# A nanobody against a Subdoligranulum restriction endonuclease

The target is a restriction endonuclease, a DNA-cutting enzyme, from Subdoligranulum sp. APC924/74. The sequence used here may be one domain of it.

Target sequence: MQNKLAAVDAMDGHEFEYFCAELLKENGFVNVEVTQASGDFGVDVLAEKDGVTYAVQCKCYSDKVGNHAVQEATSGAQYYHRMVAVVLTNSTFTPAAIETAQKTNVLLWDREKLKEMMA

The site spans several strands, their adjoining loops and nearby helix residues, mixing hydrophobic side chains with charged ones. The binder is a nanobody of 122 residues, whose three variable loops, CDR1 to CDR3, sit on a supporting framework.

Starting sequence: QVQLQESGGGLVQAGDSLRLSCTTSGSTISTFVLGWFRQAPGEEREFGASIRTDGLTIYADSVKGRFTISRDNAKNTVYLQMNSLKAEDTAVYYCAALDLRRPGPGDEYSYWGQGTQVTVSS

Modelled complex:
């Protein structure tokens, strides 16, 4: 597991987006699609599972992910008409991101969730 | 402790209508994505319909146009109106809830009912 995580941590943003898309497929998600970049409404990956549609913002950072990523995920879910907004990261979230996500019903998939999906 | 309980199942004739209810105890449903699934004997559980917190709905192709999912947050209840029933709709129907504020994996429905049998005879 440590070697796989080190390889993930070394990815750039585009590599991480495609990695997340494949990881979702391996975890039973269907209709998985990496979106074209959009400055105003970008989420990185669209997916479905068990009648729930997801808009996923992927962040590969060495530092904690802030609340701006949560706001981006919310906007992307609205743009792509997805039921659920998600931020997926190889890292963790700041307290501000956690508070914002709770108030806006955004799912936060941190390093522990990533490890569970990779197992 | 959150519990989901289905009701309204039974034996009906092809072409009939039936309305299922699922009542939640132990929590309000305002932050839940709610869904109905079904499982015929020897088959895998199949998605039927889901409804987002704001009322946005998704249907499986096999039921689209015949089934309608709705929610009443004040009554902590989700409904499935099933019209023009066919023998192939025979299954145990399960309601499920994805709690958007529950900490944890978030990619699986958090709570499931015990199921209610629907049998459609020709």
């Amino acid at each position: 597991m440590q070697n796989k995580l080190a390889a993930v941590d070394a990815m750039d943003g585009h590599e991480f987006e495609y990695f997340c898309a494949e990881l979702l497929k391996e975890n039973g998600f269907v209709n998985v699609e990496v979106t074209q970049a959009s400055g105003d409404f970008g989420v990185d990956v669209l997916a479905e599972k068990d009648g729930v549609t997801y808009a996923v913002q992927c962040k590969c950072y060495s530092d904690k992910v802030g609340n701006h990523a949560v706001q981006e995920a919310t906007s992307g879910a609205q743009y792509y008409h997805r039921m659920v907004a998600v931020v997926l990261t190889n890292s963790t979230f700041t307290p501000a991101a956690i508070e914002t996500a709770q108030k806006t019903n955004v799912l936060l998939w941190d390093r522990e969730k990533l490890k569970e999906m990779m197992a | 402790q959150v519990q989901l309980q289905e009701s309204g199942g039974g034996l009906v004739q092809a072409g009939d209508s039936l309305r299922l209810s699922c009542t939640t105890s132990g929590s309000t449903i305002s932050t839940f994505v709610l869904g109905w699934f079904r499982q015929a004997p020897g088959e895998e559980r199949e998605f039927g319909a889901s409804i987002r917190t704001d009322g946005l709905t998704i249907y499986a192709d096999s039921v689209k146009g015949r089934f309608t999912i709705s929610r009443d947050n004040a009554k902590n209840t989700v409904y499935l109106q099933m019209n023009s029933l066919k023998a192939e709709d025979t299954a145990v129907y399960y309601c499920a809830a994805l709690d958007l504020r529950r900490p944890g994996p978030g990619d699986e429905y958090s709570y499931w009912g015990q199921g209610t049998q629907v049998t459609v005879s020709s």

Numbering runs sequentially along each chain and follows no antibody scheme. Each mutant is made from, and compared with, the incumbent, meaning the best design so far. All structures and binding effects here come from computation, not measurement.

## CDR3 and CDR1 around the target's K49 to V52 stretch

What does D107->K do in CDR3, where the aspartate lies against target F29 and W109 and forms salt bridges with target K49 and K113?

Prediction: The mutant is far less likely to bind, by the model, and has no reliable placement on the target. The likely cause is charge reversal, which trades attraction to the target's lysines for repulsion. The starting design remains the incumbent.

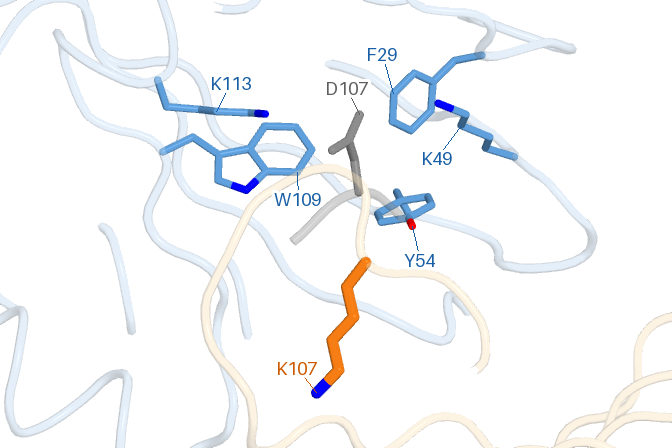
D107->K, with the old side chain in gray, the new one in orange, and target F29, K49, Y54, W109 and K113 in blue. Only one of the repeated predictions is pictured each time, with dashes for its possible hydrogen bonds; the text counts only contacts that most of the models share.

Binder Y109, also in CDR3, hydrogen-bonds to the backbone of target D50 and rests against target D50 and V52. What follows from Y109->N?

Prediction: This edit is predicted to impair binding severely, and the complex becomes uncertain. Asparagine can make hydrogen bonds, but it is probably too short to reach the same backbone, and it has no ring to cover the valine.

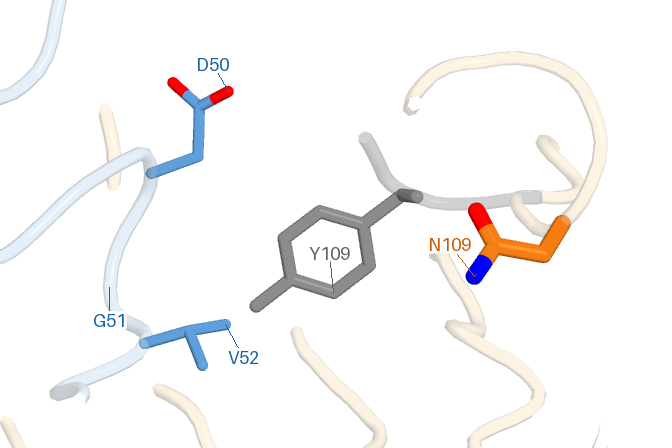
Y109->N, laid onto the incumbent's pose beside target D50, G51 and V52.

How does V33->A fare in CDR1, where the valine only grazes target V52, M83 and V84?

Prediction: Binding is much less likely, by the model, and no clear bound arrangement emerges. Such light contacts do not explain so large an effect. The valine may fill space or support the binder's neighboring loops.

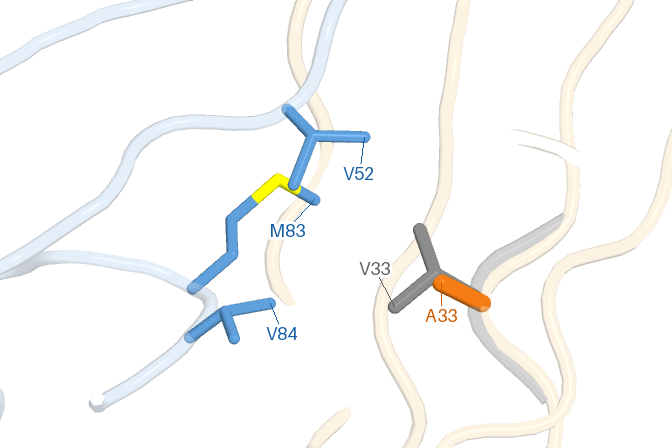
V33->A, overlaid on the incumbent's pose near target V52, M83 and V84.

## Binder positions 50 and 108 at the target's D50 and G51 loop

In CDR2, S50 makes a hydrogen bond to the backbone of target G51. What happens with S50->W?

Prediction: Tryptophan is predicted to impair binding, leaving the nanobody's position in doubt. Its bulky ring probably cannot reproduce the close approach of a small hydroxyl to the target's backbone.

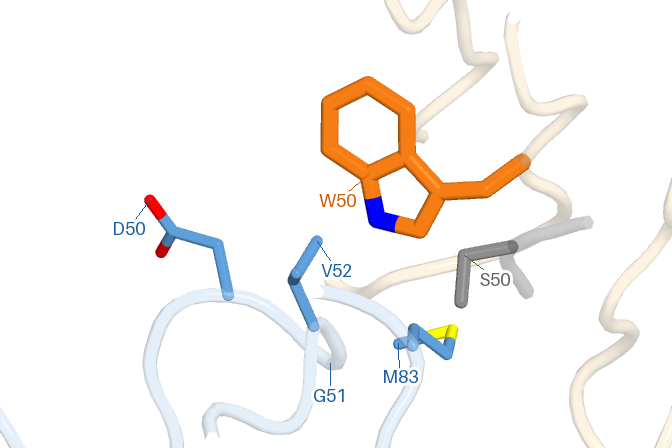
S50->W with target D50, G51, V52 and M83.

What about E108->D, which shortens a CDR3 glutamate that just brushes target K49?

Prediction: The mutant is about as likely to bind as the incumbent, by the model, and is not kept. The aspartate sits near the like charge of target D50, while binder V33 gains contact with target M83. A small cost and a small benefit may cancel.

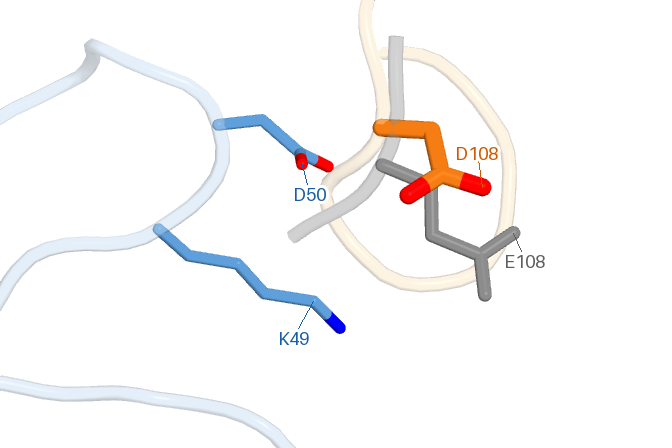
E108->D beside target K49 and D50.

What is the effect of S50->A, which removes the binder hydroxyl that bonds to the backbone of target G51?

Prediction: By the model, this mutant is far less likely to bind. It yields no dependable complex. Alanine should fit wherever serine does, so the missing hydrogen bond is the likeliest explanation.

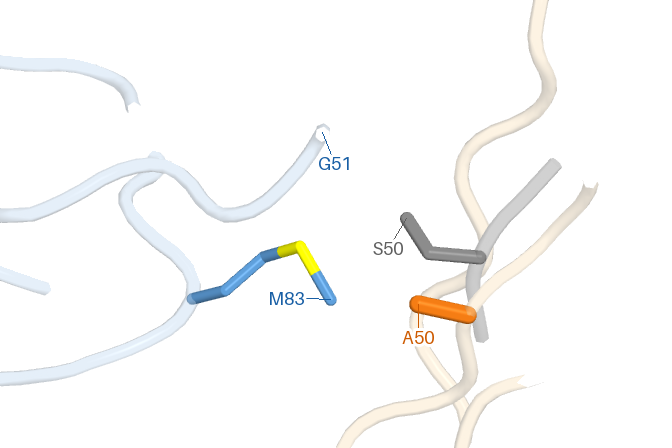
S50->A near target G51 and M83.

And S50->T, which keeps a hydroxyl at the binder position facing target G51 and adds a methyl group?

Prediction: Threonine is predicted to impair binding greatly, with no settled placement. Its branch may crowd the site or turn the hydroxyl away, suggesting that serine's exact geometry matters. The contacts do not explain why the larger tryptophan costs less than alanine or threonine.

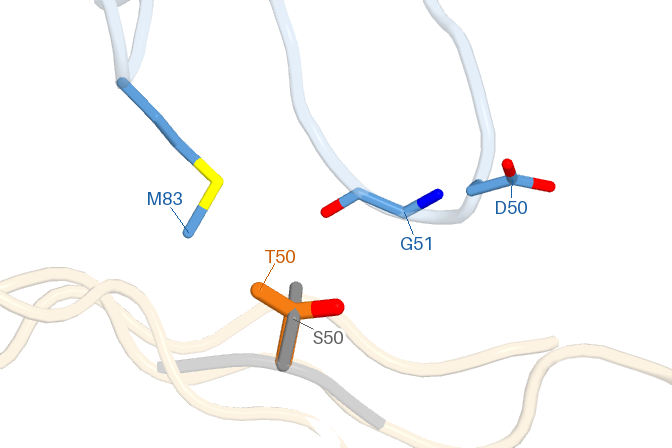
S50->T, laid onto the incumbent's pose with target D50, G51 and M83.

## The CDRs along the target's strands and flanking helices

CDR3 residue L100 nestles against target V84 and N105. How does L100->M compare?

Prediction: The mutant is less likely to bind, by the model, and its docking is uncertain. Methionine is also hydrophobic, but its longer, more flexible chain may match this surface less well than branched leucine.

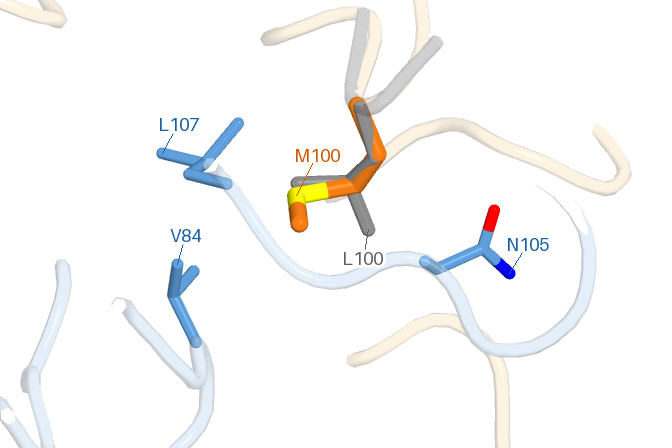
L100->M with target V84, N105 and L107.

Next door, binder R101 has only glancing contact with target Q102 and N105. What does R101->Q change?

Prediction: Predicted binding is essentially unchanged, and the incumbent stays. Glutamine skims the same residues, so the positive charge seems to contribute little at this edge of the interface.

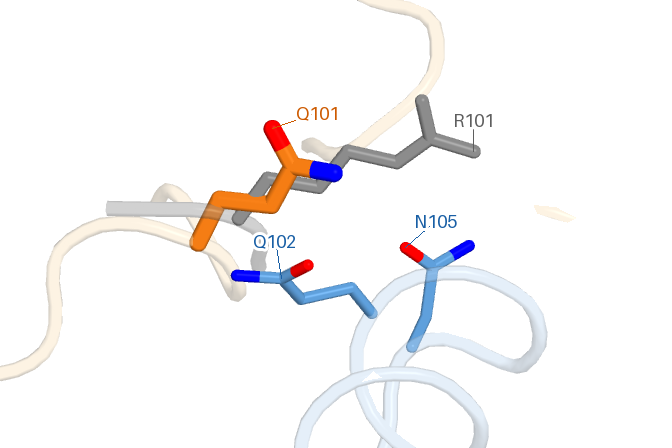
R101->Q beside target Q102 and N105.

What comes of D107->W, replacing the binder aspartate that touches target F29 and W109 and pairs with target K49 and K113?

Prediction: The edit is predicted to impair binding, and no trustworthy pose results. An aromatic ring might seem to suit aromatic neighbors, but tryptophan is probably too large here and a poor partner for the lysines in this space.

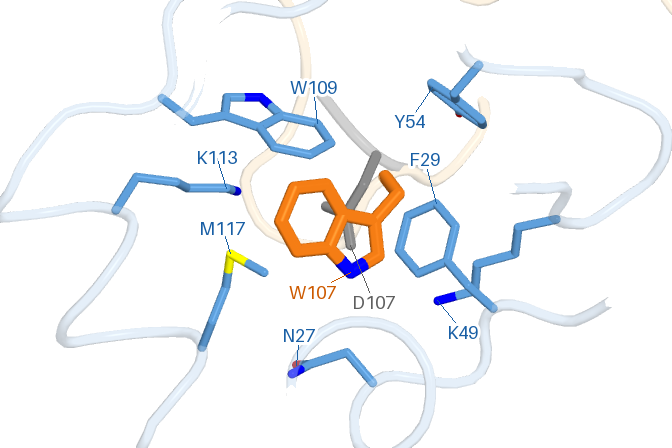
D107->W among target residues including F29, K49, Y54, W109 and K113.

In CDR2, I58 lies against target T53 and M83. Where does I58->F leave the design?

Prediction: It is less likely to bind, by the model, with its orientation unresolved. Phenylalanine keeps the hydrophobic character, so the trouble is presumably the size or flat shape of its ring.

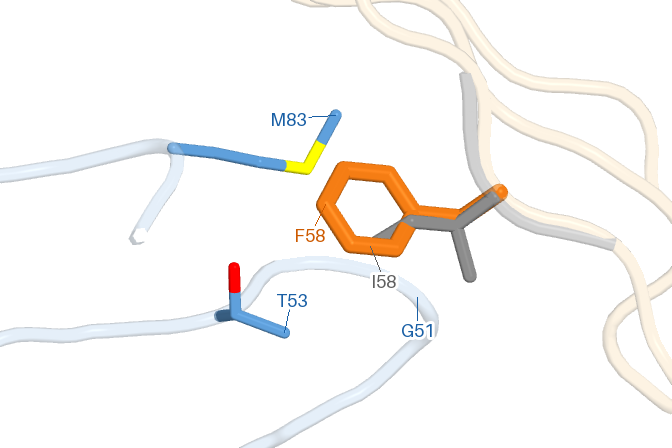
I58->F, overlaid on the incumbent's pose near target G51, T53 and M83.

The backbone of binder P105, in CDR3, hydrogen-bonds to target K113. What does P105->A bring?

Prediction: Alanine is predicted to improve binding greatly, and this mutant becomes the incumbent. The backbone of A105 now bonds to target W109. Elsewhere, the backbone of binder G106 bonds to target Y54, binder L100 reaches target L107, and binder R52 gains a hydrogen bond to the backbone of target M83. Proline restricts backbone angles and lacks an amide hydrogen, so replacing it probably lets CDR3 settle into a closer fit.

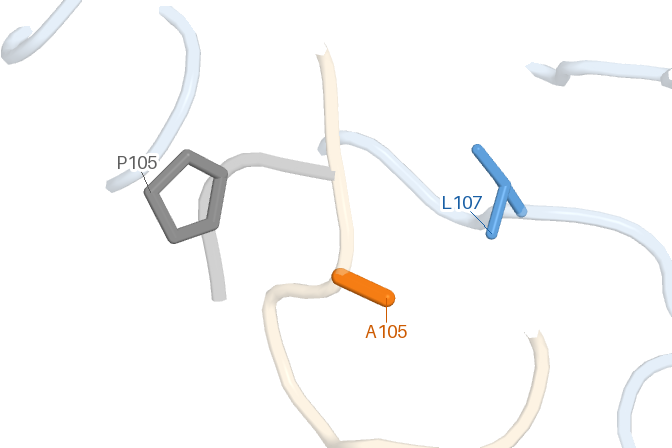
P105->A near target L107, with the old binder laid onto the new pose.

With A105 in place, what does V33->Q do at the CDR1 valine that lightly touches target V52, M83 and V84?

Prediction: The model makes binding far less likely and finds no convincing complex. A longer, polar side chain may be ill suited to these hydrophobic neighbors. Since alanine also fares badly, the position seems to need something of valine's size and character.

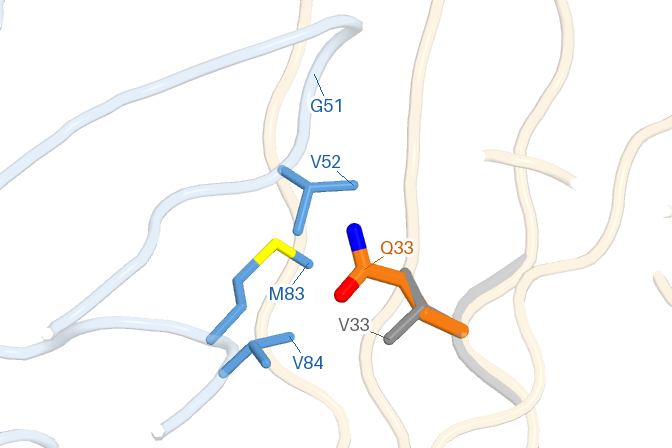
V33->Q, laid onto the incumbent's pose with target G51, V52, M83 and V84.

## The end of CDR3, and CDR2 beside target M83

How does Y109->H fare, putting a different ring where the binder's tyrosine covers target D50 and V52 and bonds to the D50 backbone?

Prediction: Histidine is predicted to impair binding sharply, and the bound geometry is unclear. As with asparagine, a shorter polar side chain probably cannot provide both tyrosine's broad packing surface and the reach of its hydroxyl.

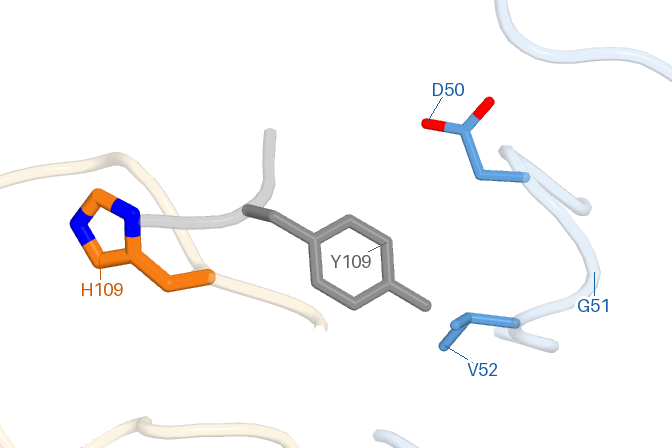
Y109->H with target D50, G51 and V52.

Binder E108 makes only marginal contact with target K49. What is the result of E108->A?

Prediction: The mutant is much less likely to bind, by the model. Alanine has no lasting contact with the target, and hydrogen bonds vanish elsewhere: binder R52 to the backbone of target M83, the binder G106 backbone to target Y54, and the binder D107 backbone to target K49. Aspartate is tolerated in the starting design, so a negative charge here may help hold CDR3 in position.

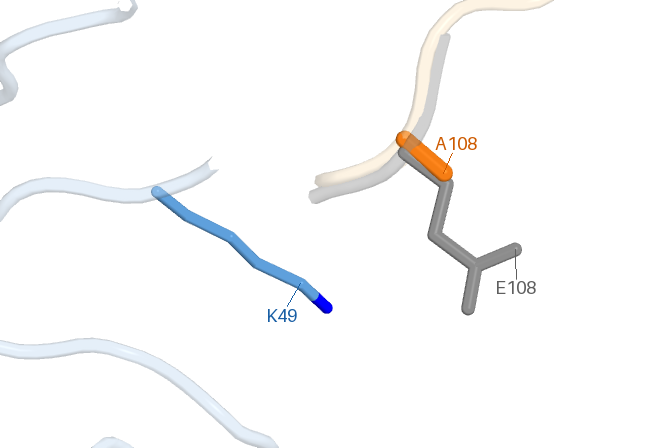
E108->A beside target K49.

In the incumbent, D107 touches target F29 and W109, bonds through its backbone to target K49 and forms a salt bridge with target K113. What does D107->S do?

Prediction: This mutant is more likely to bind, by the model, and takes over as incumbent, carrying P105->A/D107->S. Serine keeps the aromatic contacts and hydrogen-bonds to target K49, although the salt bridge goes, as does the bond from binder G106 to target Y54. A small neutral side chain may be easier to bury beside these rings. Taken with lysine and tryptophan, this suggests that compact size and polarity matter more than negative charge, at least with A105 present.

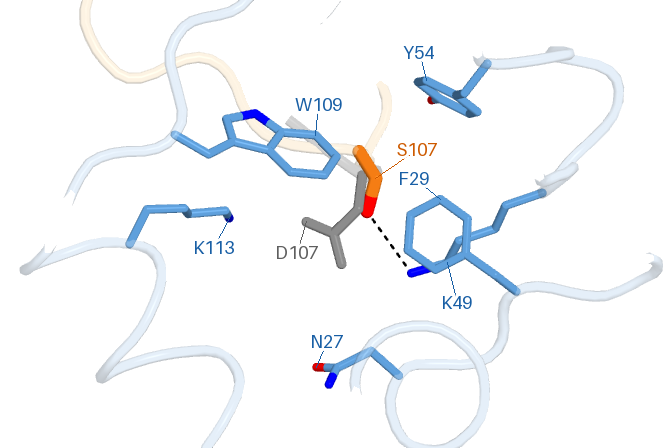
D107->S among target N27, F29, K49, Y54, W109 and K113.

In CDR2, R52 hydrogen-bonds to the backbone of target R82 and leans on target M83. What follows from R52->N?

Prediction: The edit is predicted to improve binding and joins the incumbent. Asparagine still lies against target M83 and bonds to that residue's backbone. Binder T31 gains contact with target N105, while binder F47 loses target D50 and binder L98 loses target V52. The shorter side chain may cost less to immobilize, and it removes a positive charge near target R82.

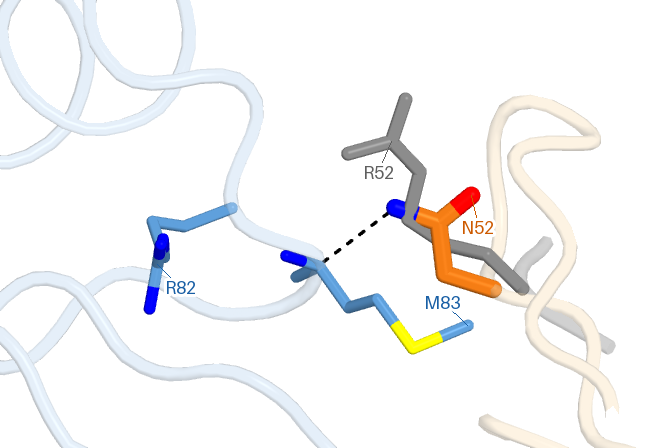
R52->N with target R82 and M83.

## The whole interface

The best design overall carries R52->N/P105->A/D107->S. By the model, it is far more likely to bind than the starting design, and its interface is predicted with confidence.

Final sequence: QVQLQESGGGLVQAGDSLRLSCTTSGSTISTFVLGWFRQAPGEEREFGASINTDGLTIYADSVKGRFTISRDNAKNTVYLQMNSLKAEDTAVYYCAALDLRRPGAGSEYSYWGQGTQVTVSS

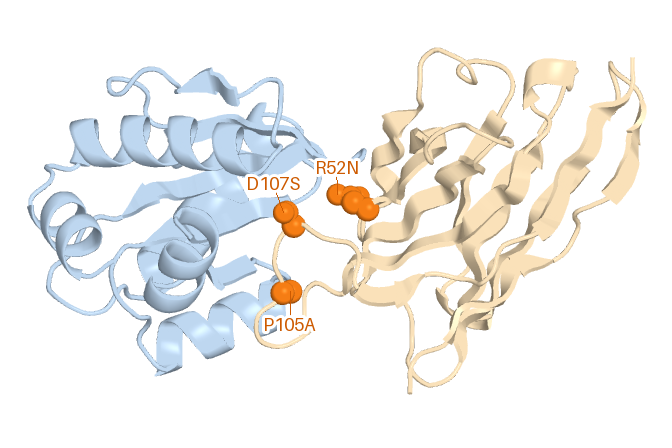
The final complex, with the target in pale blue, the binder in pale orange and the side chains that differ from the start as orange spheres.

The predictions favor a binder that hydrogen-bonds to this target's exposed backbone with side chains of just the right reach: serine at binder position 50 for target G51, tyrosine at 109 for target D50, and asparagine at 52 for target M83. Around these bonds they favor branched hydrophobic residues, with binder I58 on target T53 and M83, binder L100 on target V84, N105 and L107, and valine at binder position 33. Framework residues F37 and F47 also meet the target's D50 and G51 loop, though no mutant tests them.

In CDR3, the preference is for alanine over proline at 105, a small polar residue at 107 and an acidic one at 108, while 101 accepts either arginine or glutamine. The predictions argue against lysine or tryptophan at binder position 107, larger rings at 50 or 58, shorter side chains at 109, and even mild edits such as S50->T and L100->M. They also discourage trimming binder V33 or E108, which matter more than their faint contacts suggest.